Mutations of an antibody Fv against a Sporomusaceae DsrE family protein

Target, a DsrE family protein from Sporomusaceae: MLKAVLHVDEPIKWQLTLANTENLIADVGLENVTLEIIANAAAVKIFGSTESEVASVIEKMKELSNHNVKIIACRNALRANAINEDTLPSYITVVPAGITRIIKKQSEGYSYVKP

Starting Fv: VH: QVQLVQSGAEVKKPGSSVKVSCKASGGSDKYSRTGWVRQAPGQGLEWVGSVILGFGKPNYARKFQGRVTITADKSSNIAYMELTSLRFEDTAVYYCARRTFDVSDSSDDDDQKSSIVWGQGTTVTVSS VL: QSALTQPPSASGSPGQSVTISCTGTYNDDDDGDDASWYQQHAGKVPKLMIFEDNKRQSGVPDRFSGSKSGNTASLTVSGLQAEDEADYYCSSFNITRNSTVFGGGTKLTVL

Backbone model:
Amino acid sequence: MLKAVLHVDEPIKWQLTLANTENLIADVGLENVTLEIIANAAAVKIFGSTESEVASVIEKMKELSNHNVKIIACRNALRANAINEDTLPSYITVVPAGITRIIKKQSEGYSYVKP
Amino acid sequence: QVQLVQSGAEVKKPGSSVKVSCKASGGSDKYSRTGWVRQAPGQGLEWVGSVILGFGKPNYARKFQGRVTITADKSSNIAYMELTSLRFEDTAVYYCARRTFDVSDSSDDDDQKSSIVWGQGTTVTVSS
Amino acid sequence: QSALTQPPSASGSPGQSVTISCTGTYNDDDDGDDASWYQQHAGKVPKLMIFEDNKRQSGVPDRFSGSKSGNTASLTVSGLQAEDEADYYCSSFNITRNSTVFGGGTKLTVL
Repeated sequence: MLKAVLHVDEPIKWQLTLANTENLIADVGLENVTLEIIANAAAVKIFGSTESEVASVIEKMKELSNHNVKIIACRNALRANAINEDTLPSYITVVPAGITRIIKKQSEGYSYVKP
Repeated sequence: QVQLVQSGAEVKKPGSSVKVSCKASGGSDKYSRTGWVRQAPGQGLEWVGSVILGFGKPNYARKFQGRVTITADKSSNIAYMELTSLRFEDTAVYYCARRTFDVSDSSDDDDQKSSIVWGQGTTVTVSS
Repeated sequence: QSALTQPPSASGSPGQSVTISCTGTYNDDDDGDDASWYQQHAGKVPKLMIFEDNKRQSGVPDRFSGSKSGNTASLTVSGLQAEDEADYYCSSFNITRNSTVFGGGTKLTVL
């Protein structure tokens, strides 16, 4: 079982992060991974965007979340960017602080990956 | 509920080839792995190889490298295993097995919603 | 390359506990990272019982438990019942070889 937390802190990194996630799954199989994607800082701005390019990223997030890839947003970052957490897609999990989740997962044996 | 239906039993001569199919009923899922496992009479389980439906990249047991080809057709939801240069010791029941993933609406992060579904098996007999 | 070694047989009386071992043949812990256990009754297809070393598949009784220490995985069947008589296989996924390997199987007899 490969366990990883993928950290996204910039909006431009979402496509690369989701591609890396899918490449890992394609290589070793979904049954052999446990994955969390944790967004903090400016990365959460994607949830407030109406741009058409964002729609394809959100669709990929939904696909992966339907396959037990956890997608997590930092509440502090959402507030800092004036994003109401009640407007997020239902498959997004909100935690008080993204950094705390990242550290906790590493203490649980998850590898840290920053695409 | 996903069910796997395999092609029928085959009797083959040494040196020939066999191609076994495994069709899933239900939805296709590009992340689903279809594995191939064989069991010779009175023997244990032996992994042959696998393919992930949506990516088409197979992995093979070293023992079968060069003799086996595993493919998948996502549009028809069928996986195939072809074994060439058949020998008497290739006589076995050949199973396909698929990892399935249920969509979870639960907030419980520890609740894994996956299972393994097995095909009924395909008997391949290699005899002269 | 990788192999998993199981005892060829195990036995116990009804109500007793039996433990089946599964040991990797390499000194490398990565070859047997996560263990799975399958049950196969005679003439039936295999059934997944335990995955990720110690997690029970949905519908598996809690008298089946898994554990792993070092390069050895263990399946324990407590409160043995007649229907537990079957062949049991361990398996693992090898990340380096991107491949699956099965143990040779253990025939469990309920006396």

The site centred on the target's helical residues Glu22 to Val28 and Lys60 to His67 and the loop from Gly29 to Asn32, with Met1, Leu2, Asn68, Lys70 and Arg101 also in reach. Binder residues carry H: or L: for the heavy or light chain, target residues have no prefix, and numbering is sequential along each chain. All structures and binding effects were computed, and none was measured. Each variant was made from, and compared with, the baseline, meaning the best design up to that point.

H:Gly54Lys, in CDR-H2, reduced predicted binding. The glycine had no stable contact, whereas the lysine formed a salt bridge with Glu63 and lay near the like-charged Lys60. H:Lys30 lost its bridges to Glu22 and Glu63, so the new charge may have displaced an existing partner.

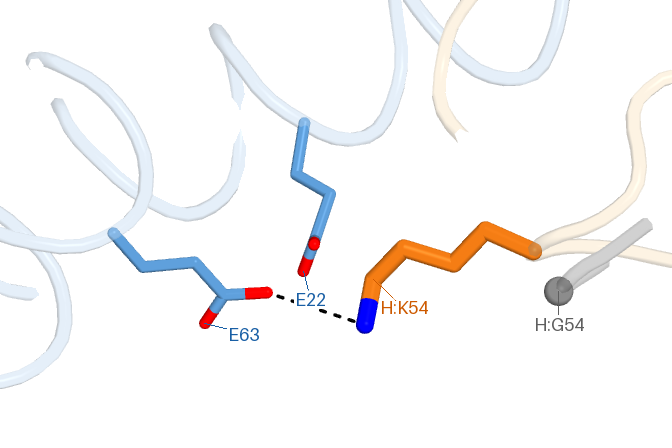
H:Gly54Lys beside Glu22 and Glu63, with the old side chain gray, the new one orange and target residues blue. Here and below, any dashes link polar atoms that lie close in one sampled model; the discussion ignores those that don't recur across predictions.

H:Gln112Arg, in CDR-H3, left predicted binding essentially unchanged. The glutamine only grazed Asn68, while the arginine lay against Glu31 and hydrogen-bonded to the backbone of Leu30, Glu31 and Val33. These added contacts brought no evident gain, and the baseline stood.

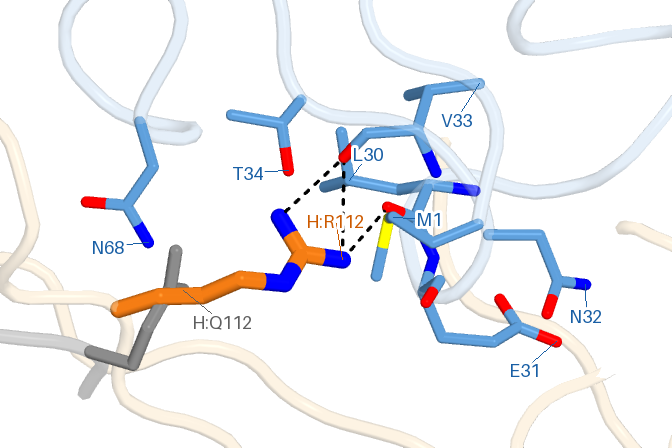
H:Gln112Arg with Leu30, Glu31, Val33 and Asn68.

With L:Asn98Lys, in CDR-L3, predicted binding improved. The asparagine had hydrogen-bonded to the backbone of Asp27; the lysine rested against that residue and formed a salt bridge with it. A long, positive side chain probably suited this acidic position better. The mutation was carried forward.

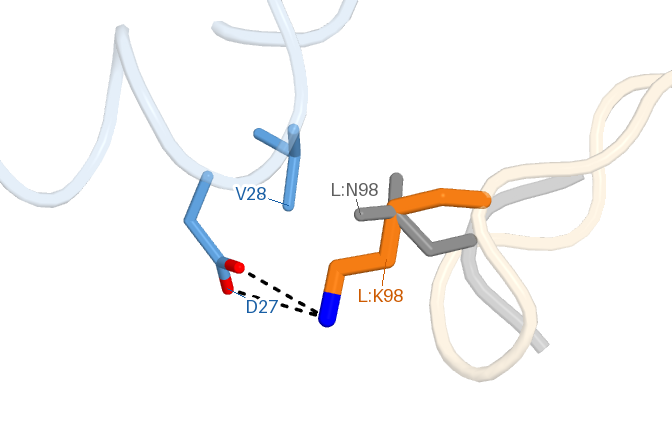
L:Asn98Lys with Asp27 and Val28.

H:Asp29Ser, in CDR-H1, ranked worse. The aspartate had touched and hydrogen-bonded to His67, and the shorter serine held no lasting contact. H:Ser28 took over at His67, but a neutral hydroxyl was apparently a poorer partner than the carboxylate.

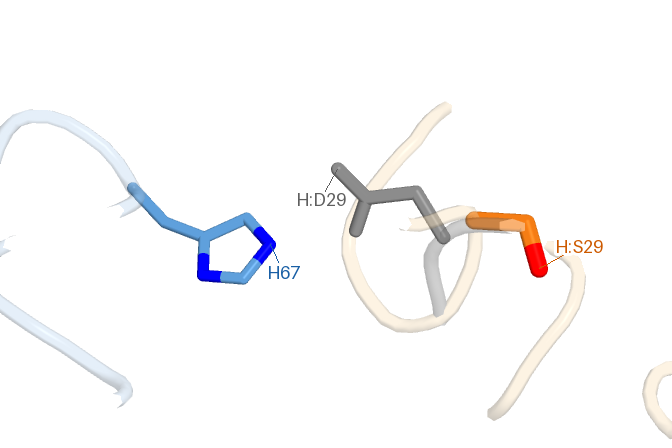
H:Asp29Ser with His67.

H:Asp109Asn, in CDR-H3, made little difference to predicted binding. In the baseline the aspartate formed salt bridges with Lys70, Arg101 and Lys105, although it was also near the acidic Glu36. The asparagine kept none of these interactions. H:Asp110 picked up Lys70 and may have compensated. The baseline was retained.

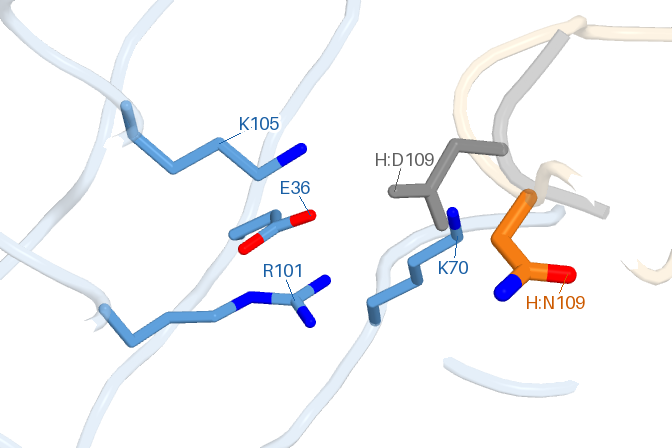
H:Asp109Asn with Glu36, Lys70, Arg101 and Lys105.

The combination of H:Phe55Leu, H:Phe101Val and L:Phe93Tyr ranked far worse. In CDR-H2, H:Leu55 kept the contact with Glu22 but lost Ala26. In CDR-H3, H:Val101 still met Leu30 and Glu31 and added Asn68, while in CDR-L3, L:Tyr93 stayed against Asn32. H:Asp109 also lost its bridges to Lys70 and Arg101. Replacing aromatic rings with smaller side chains may have loosened the fit, but no single mutation could be blamed.

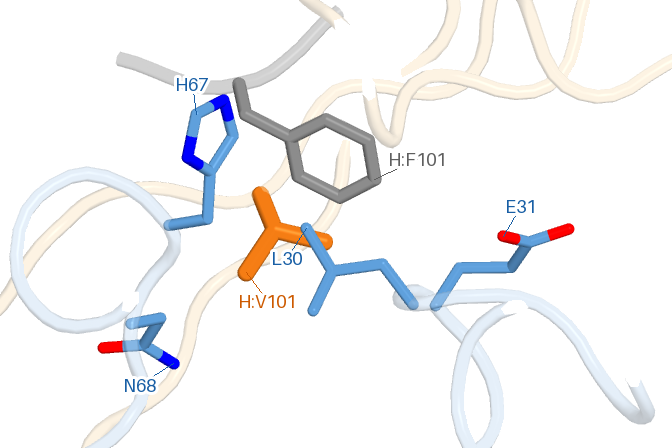
H:Phe101Val with Leu30, Glu31, His67 and Asn68.

H:Asp109Tyr ranked about level with the baseline and was not kept. The tyrosine gave up the aspartate's salt bridges and merely brushed Lys70. Together with the asparagine variant, this suggested that those bridges contributed little overall.

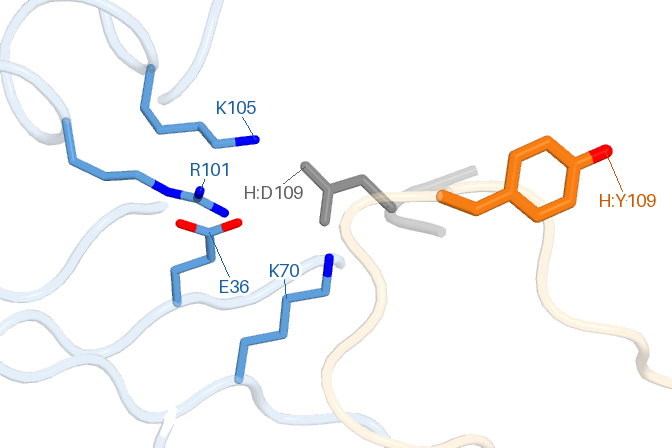
H:Asp109Tyr with Glu36, Lys70, Arg101 and Lys105.

Pairing H:Asp102Lys with L:Thr100Tyr improved predicted binding. In CDR-H3, position 102 exchanged a marginal contact with Asn66 for one with Asn68. In CDR-L3, the threonine had no persistent contact, but the longer tyrosine hydrogen-bonded to Glu31 and Asn32. L:Phe93 also gained Val28, while L:Asp34 lost its hydrogen bond to Met1. The tyrosine offered the more visible explanation, although the charge reversal could also have mattered. Both mutations entered the baseline.

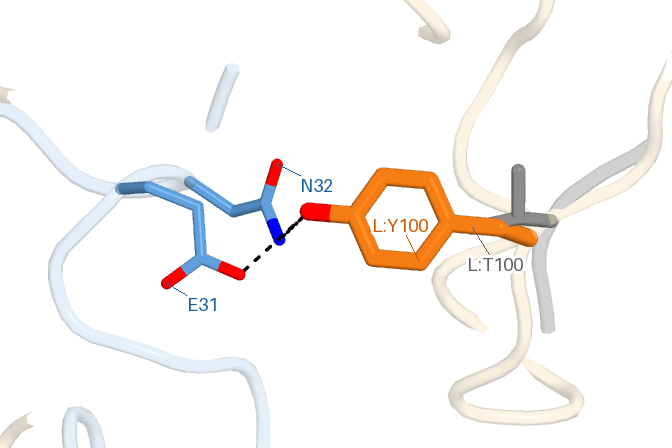
L:Thr100Tyr with Glu31 and Asn32.

Predicted binding fell sharply with L:Glu52Tyr and L:Phe93His. In CDR-L2, the tyrosine preserved the contact with Met1 and added a hydrogen bond to the Glu31 backbone. The histidine replaced the phenylalanine's packing against Val28 and Asn32 with a hydrogen bond to Asn32. L:Tyr100 lost its bonds to Glu31 and Asn32, suggesting that the new polar contacts came at the expense of a better arrangement.

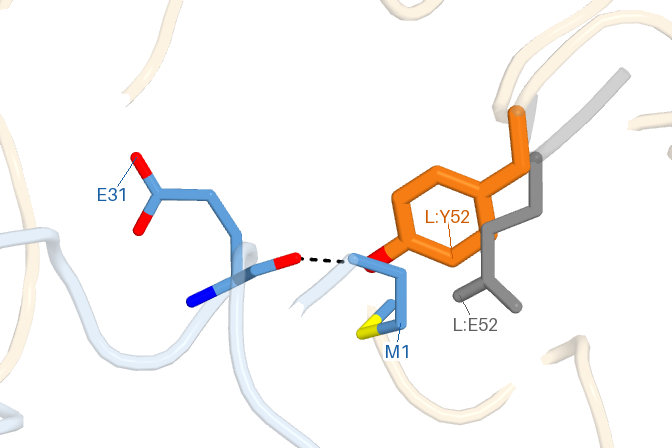
L:Glu52Tyr with Met1 and Glu31.

H:Arg33Ala, in CDR-H1, was expected to hurt binding severely. The arginine had formed a salt bridge with Glu31 and a hydrogen bond to the Val28 backbone. Alanine could do neither and scarcely reached Glu31, and H:Tyr31 also lost contact with Leu30. The arginine therefore appeared to anchor the binder to this stretch of the target.

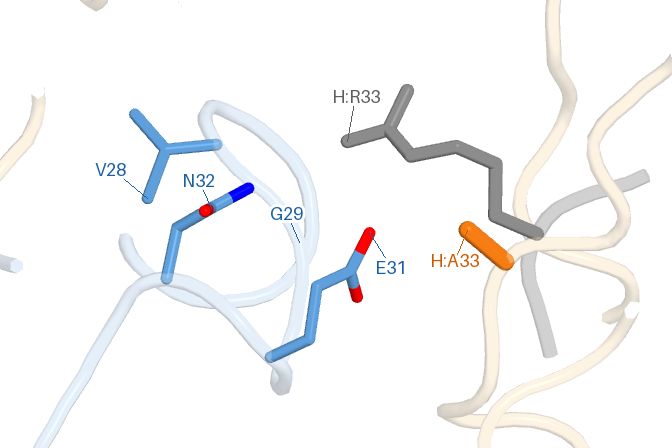
H:Arg33Ala with Val28, Gly29, Glu31 and Asn32.

A variant combining H:Arg33Ala, H:Phe101Leu and H:Lys102Gly ranked far below the baseline. The arginine's interactions again disappeared, H:Leu101 kept Leu30 but lost Glu31, and H:Gly102 made a backbone hydrogen bond to Asn68. Removing the arginine had caused a large drop by itself, so this result said little about the other mutations.

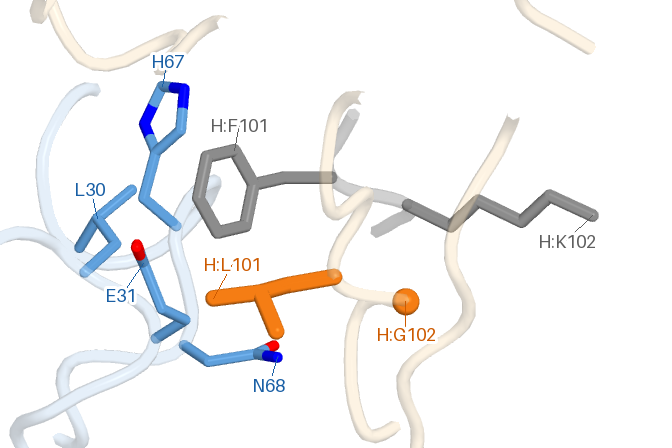
H:Phe101Leu and H:Lys102Gly with Leu30, Glu31, His67 and Asn68.

H:Arg99Gly together with the reversion L:Lys98Asn greatly reduced predicted binding. Glycine removed the CDR-H3 arginine's contact with Glu31. The asparagine returned to its backbone hydrogen bond with Asp27, giving up the lysine's salt bridge and its contact with Val28. Both mutations stripped positive charge from an acidic surface. The earlier comparison at L:98 implicated the reversion, but the share due to H:Arg99Gly was unresolved.

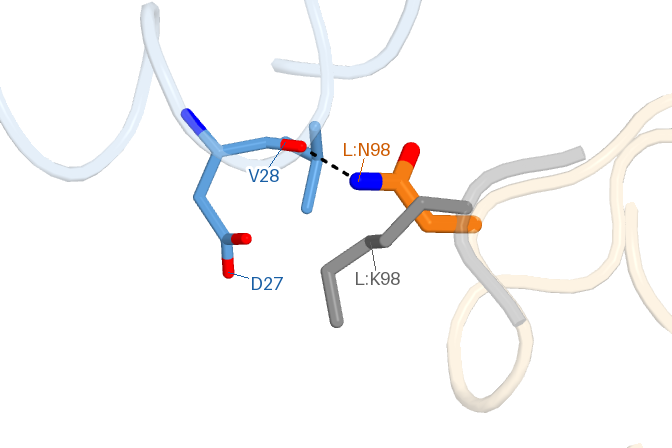
L:Lys98Asn with Asp27 and Val28.

Predicted binding was about the same after H:Phe55Tyr, H:Val103Ile and H:Lys113Phe. H:Tyr55 hydrogen-bonded to Glu22, which the phenylalanine had only touched, and lay against Ile25 and Ala26. In CDR-H3, H:Ile103 kept the valine's contact with Asn66, and H:Phe113 met Leu30, His67 and Asn68, where the lysine had only skimmed Asn68. Losses between H:Tyr31 and Leu64 and between H:Ile52 and Ala26 may have offset these gains. The baseline did not change.

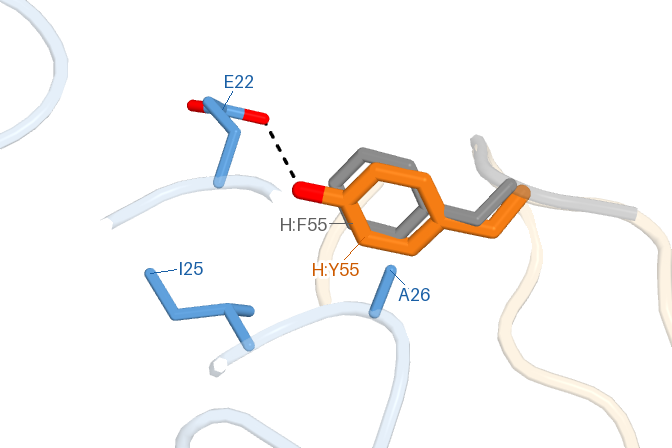
H:Phe55Tyr with Glu22, Ile25 and Ala26.

The variant carrying H:Thr100Val, H:Ser107Asp and L:Asp33Leu ranked better. None of the original residues had a stable target contact, and H:Val100 still had none. H:Asp107, in CDR-H3, formed a salt bridge with Lys70, while L:Leu33, in CDR-L1, settled against Leu2 and Asn32, taking over from L:Ile95 at Leu2. Charge pairing and a nonpolar partner for Leu2 were both plausible benefits, but were not tested separately. All three mutations were adopted.

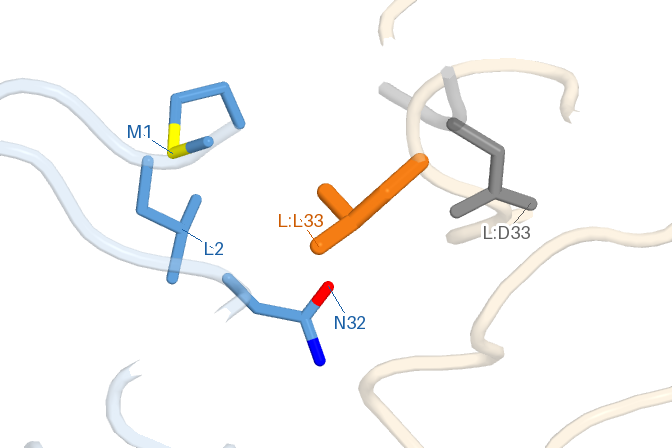
L:Asp33Leu with Met1, Leu2 and Asn32.

On its own, H:Phe101Leu reduced predicted binding. Leucine contacted Leu30 and Glu31 just as phenylalanine had, although H:Lys113 lost contact with Asn68. The unchanged partners at position 101 did not explain the decline; the broad aromatic ring may simply have covered this loop more closely.

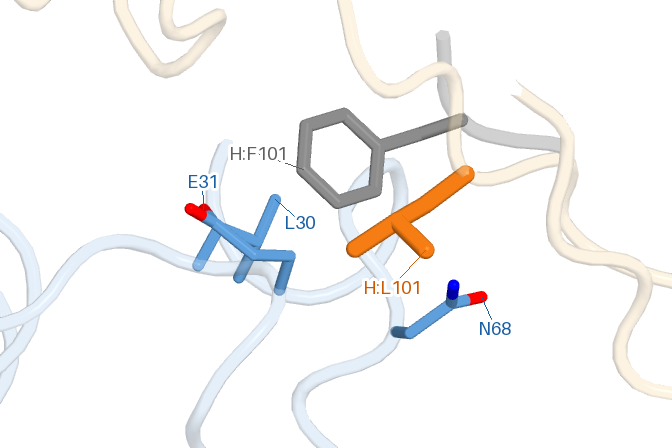
H:Phe101Leu with Leu30, Glu31 and Asn68.

H:Ile52Leu with H:Phe101Ile was expected to hurt binding greatly. In CDR-H2, the leucine made firmer contact with Ala26, where the isoleucine had lightly touched Ile25, Ala26 and Gly29. H:Ile101 retained Leu30 and Glu31, but H:Asp107 lost its bridge to Lys70, H:Phe55 lost Ile25 and H:Lys113 lost Asn68. The result fitted a preference for phenylalanine at H:101, although the two effects could not be separated.

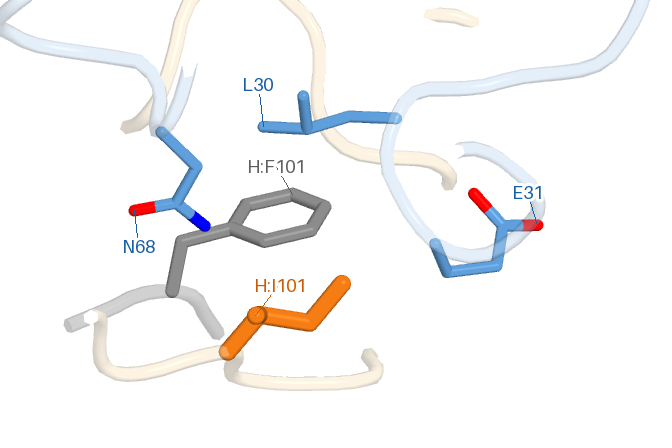
H:Phe101Ile with Leu30, Glu31 and Asn68, with the old binder laid onto the new pose.

The best design overall carried H:Thr100Val, H:Asp102Lys, H:Ser107Asp, L:Asp33Leu, L:Asn98Lys and L:Thr100Tyr. It ranked far better than the start, and its interface was predicted with confidence.

Final Fv: VH: QVQLVQSGAEVKKPGSSVKVSCKASGGSDKYSRTGWVRQAPGQGLEWVGSVILGFGKPNYARKFQGRVTITADKSSNIAYMELTSLRFEDTAVYYCARRVFKVSDSDDDDDQKSSIVWGQGTTVTVSS VL: QSALTQPPSASGSPGQSVTISCTGTYNDDDDGLDASWYQQHAGKVPKLMIFEDNKRQSGVPDRFSGSKSGNTASLTVSGLQAEDEADYYCSSFNITRKSYVFGGGTKLTVL

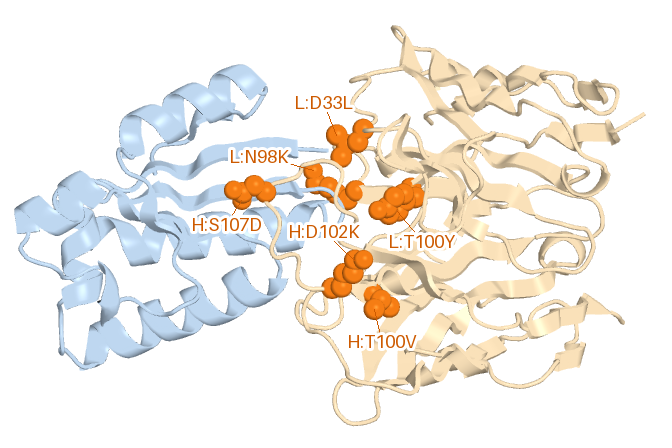
The final complex, with the target pale blue, the binder pale orange and side chains that differ from the start as orange spheres.

The predictions favored a binder that met the target's acidic Asp27 and Glu31 with long, positive side chains and covered Leu30 with an aromatic ring. Single mutations supported lysine at L:98, arginine at H:33 and phenylalanine at H:101, as well as aspartate at H:29 facing His67. Evidence from combined mutations was less direct, and pointed to tyrosine at L:100 for Glu31 and Asn32, leucine at L:33 for Leu2, aspartate at H:107 for Lys70, and retention of H:Arg99, L:Phe93 and an aromatic residue at H:55. H:Lys30 and H:Tyr31 engaged Glu22 and Glu63 in both the starting and final models, but were never mutated.

The predictions argued against shortening the anchoring side chains, replacing H:Phe101 with an aliphatic residue, or adding a lysine at H:54 where H:Lys30 already served the nearby glutamates. H:109 and H:112 tolerated the substitutions tried without benefit, and new contacts were not reliably favored, particularly when established ones were lost.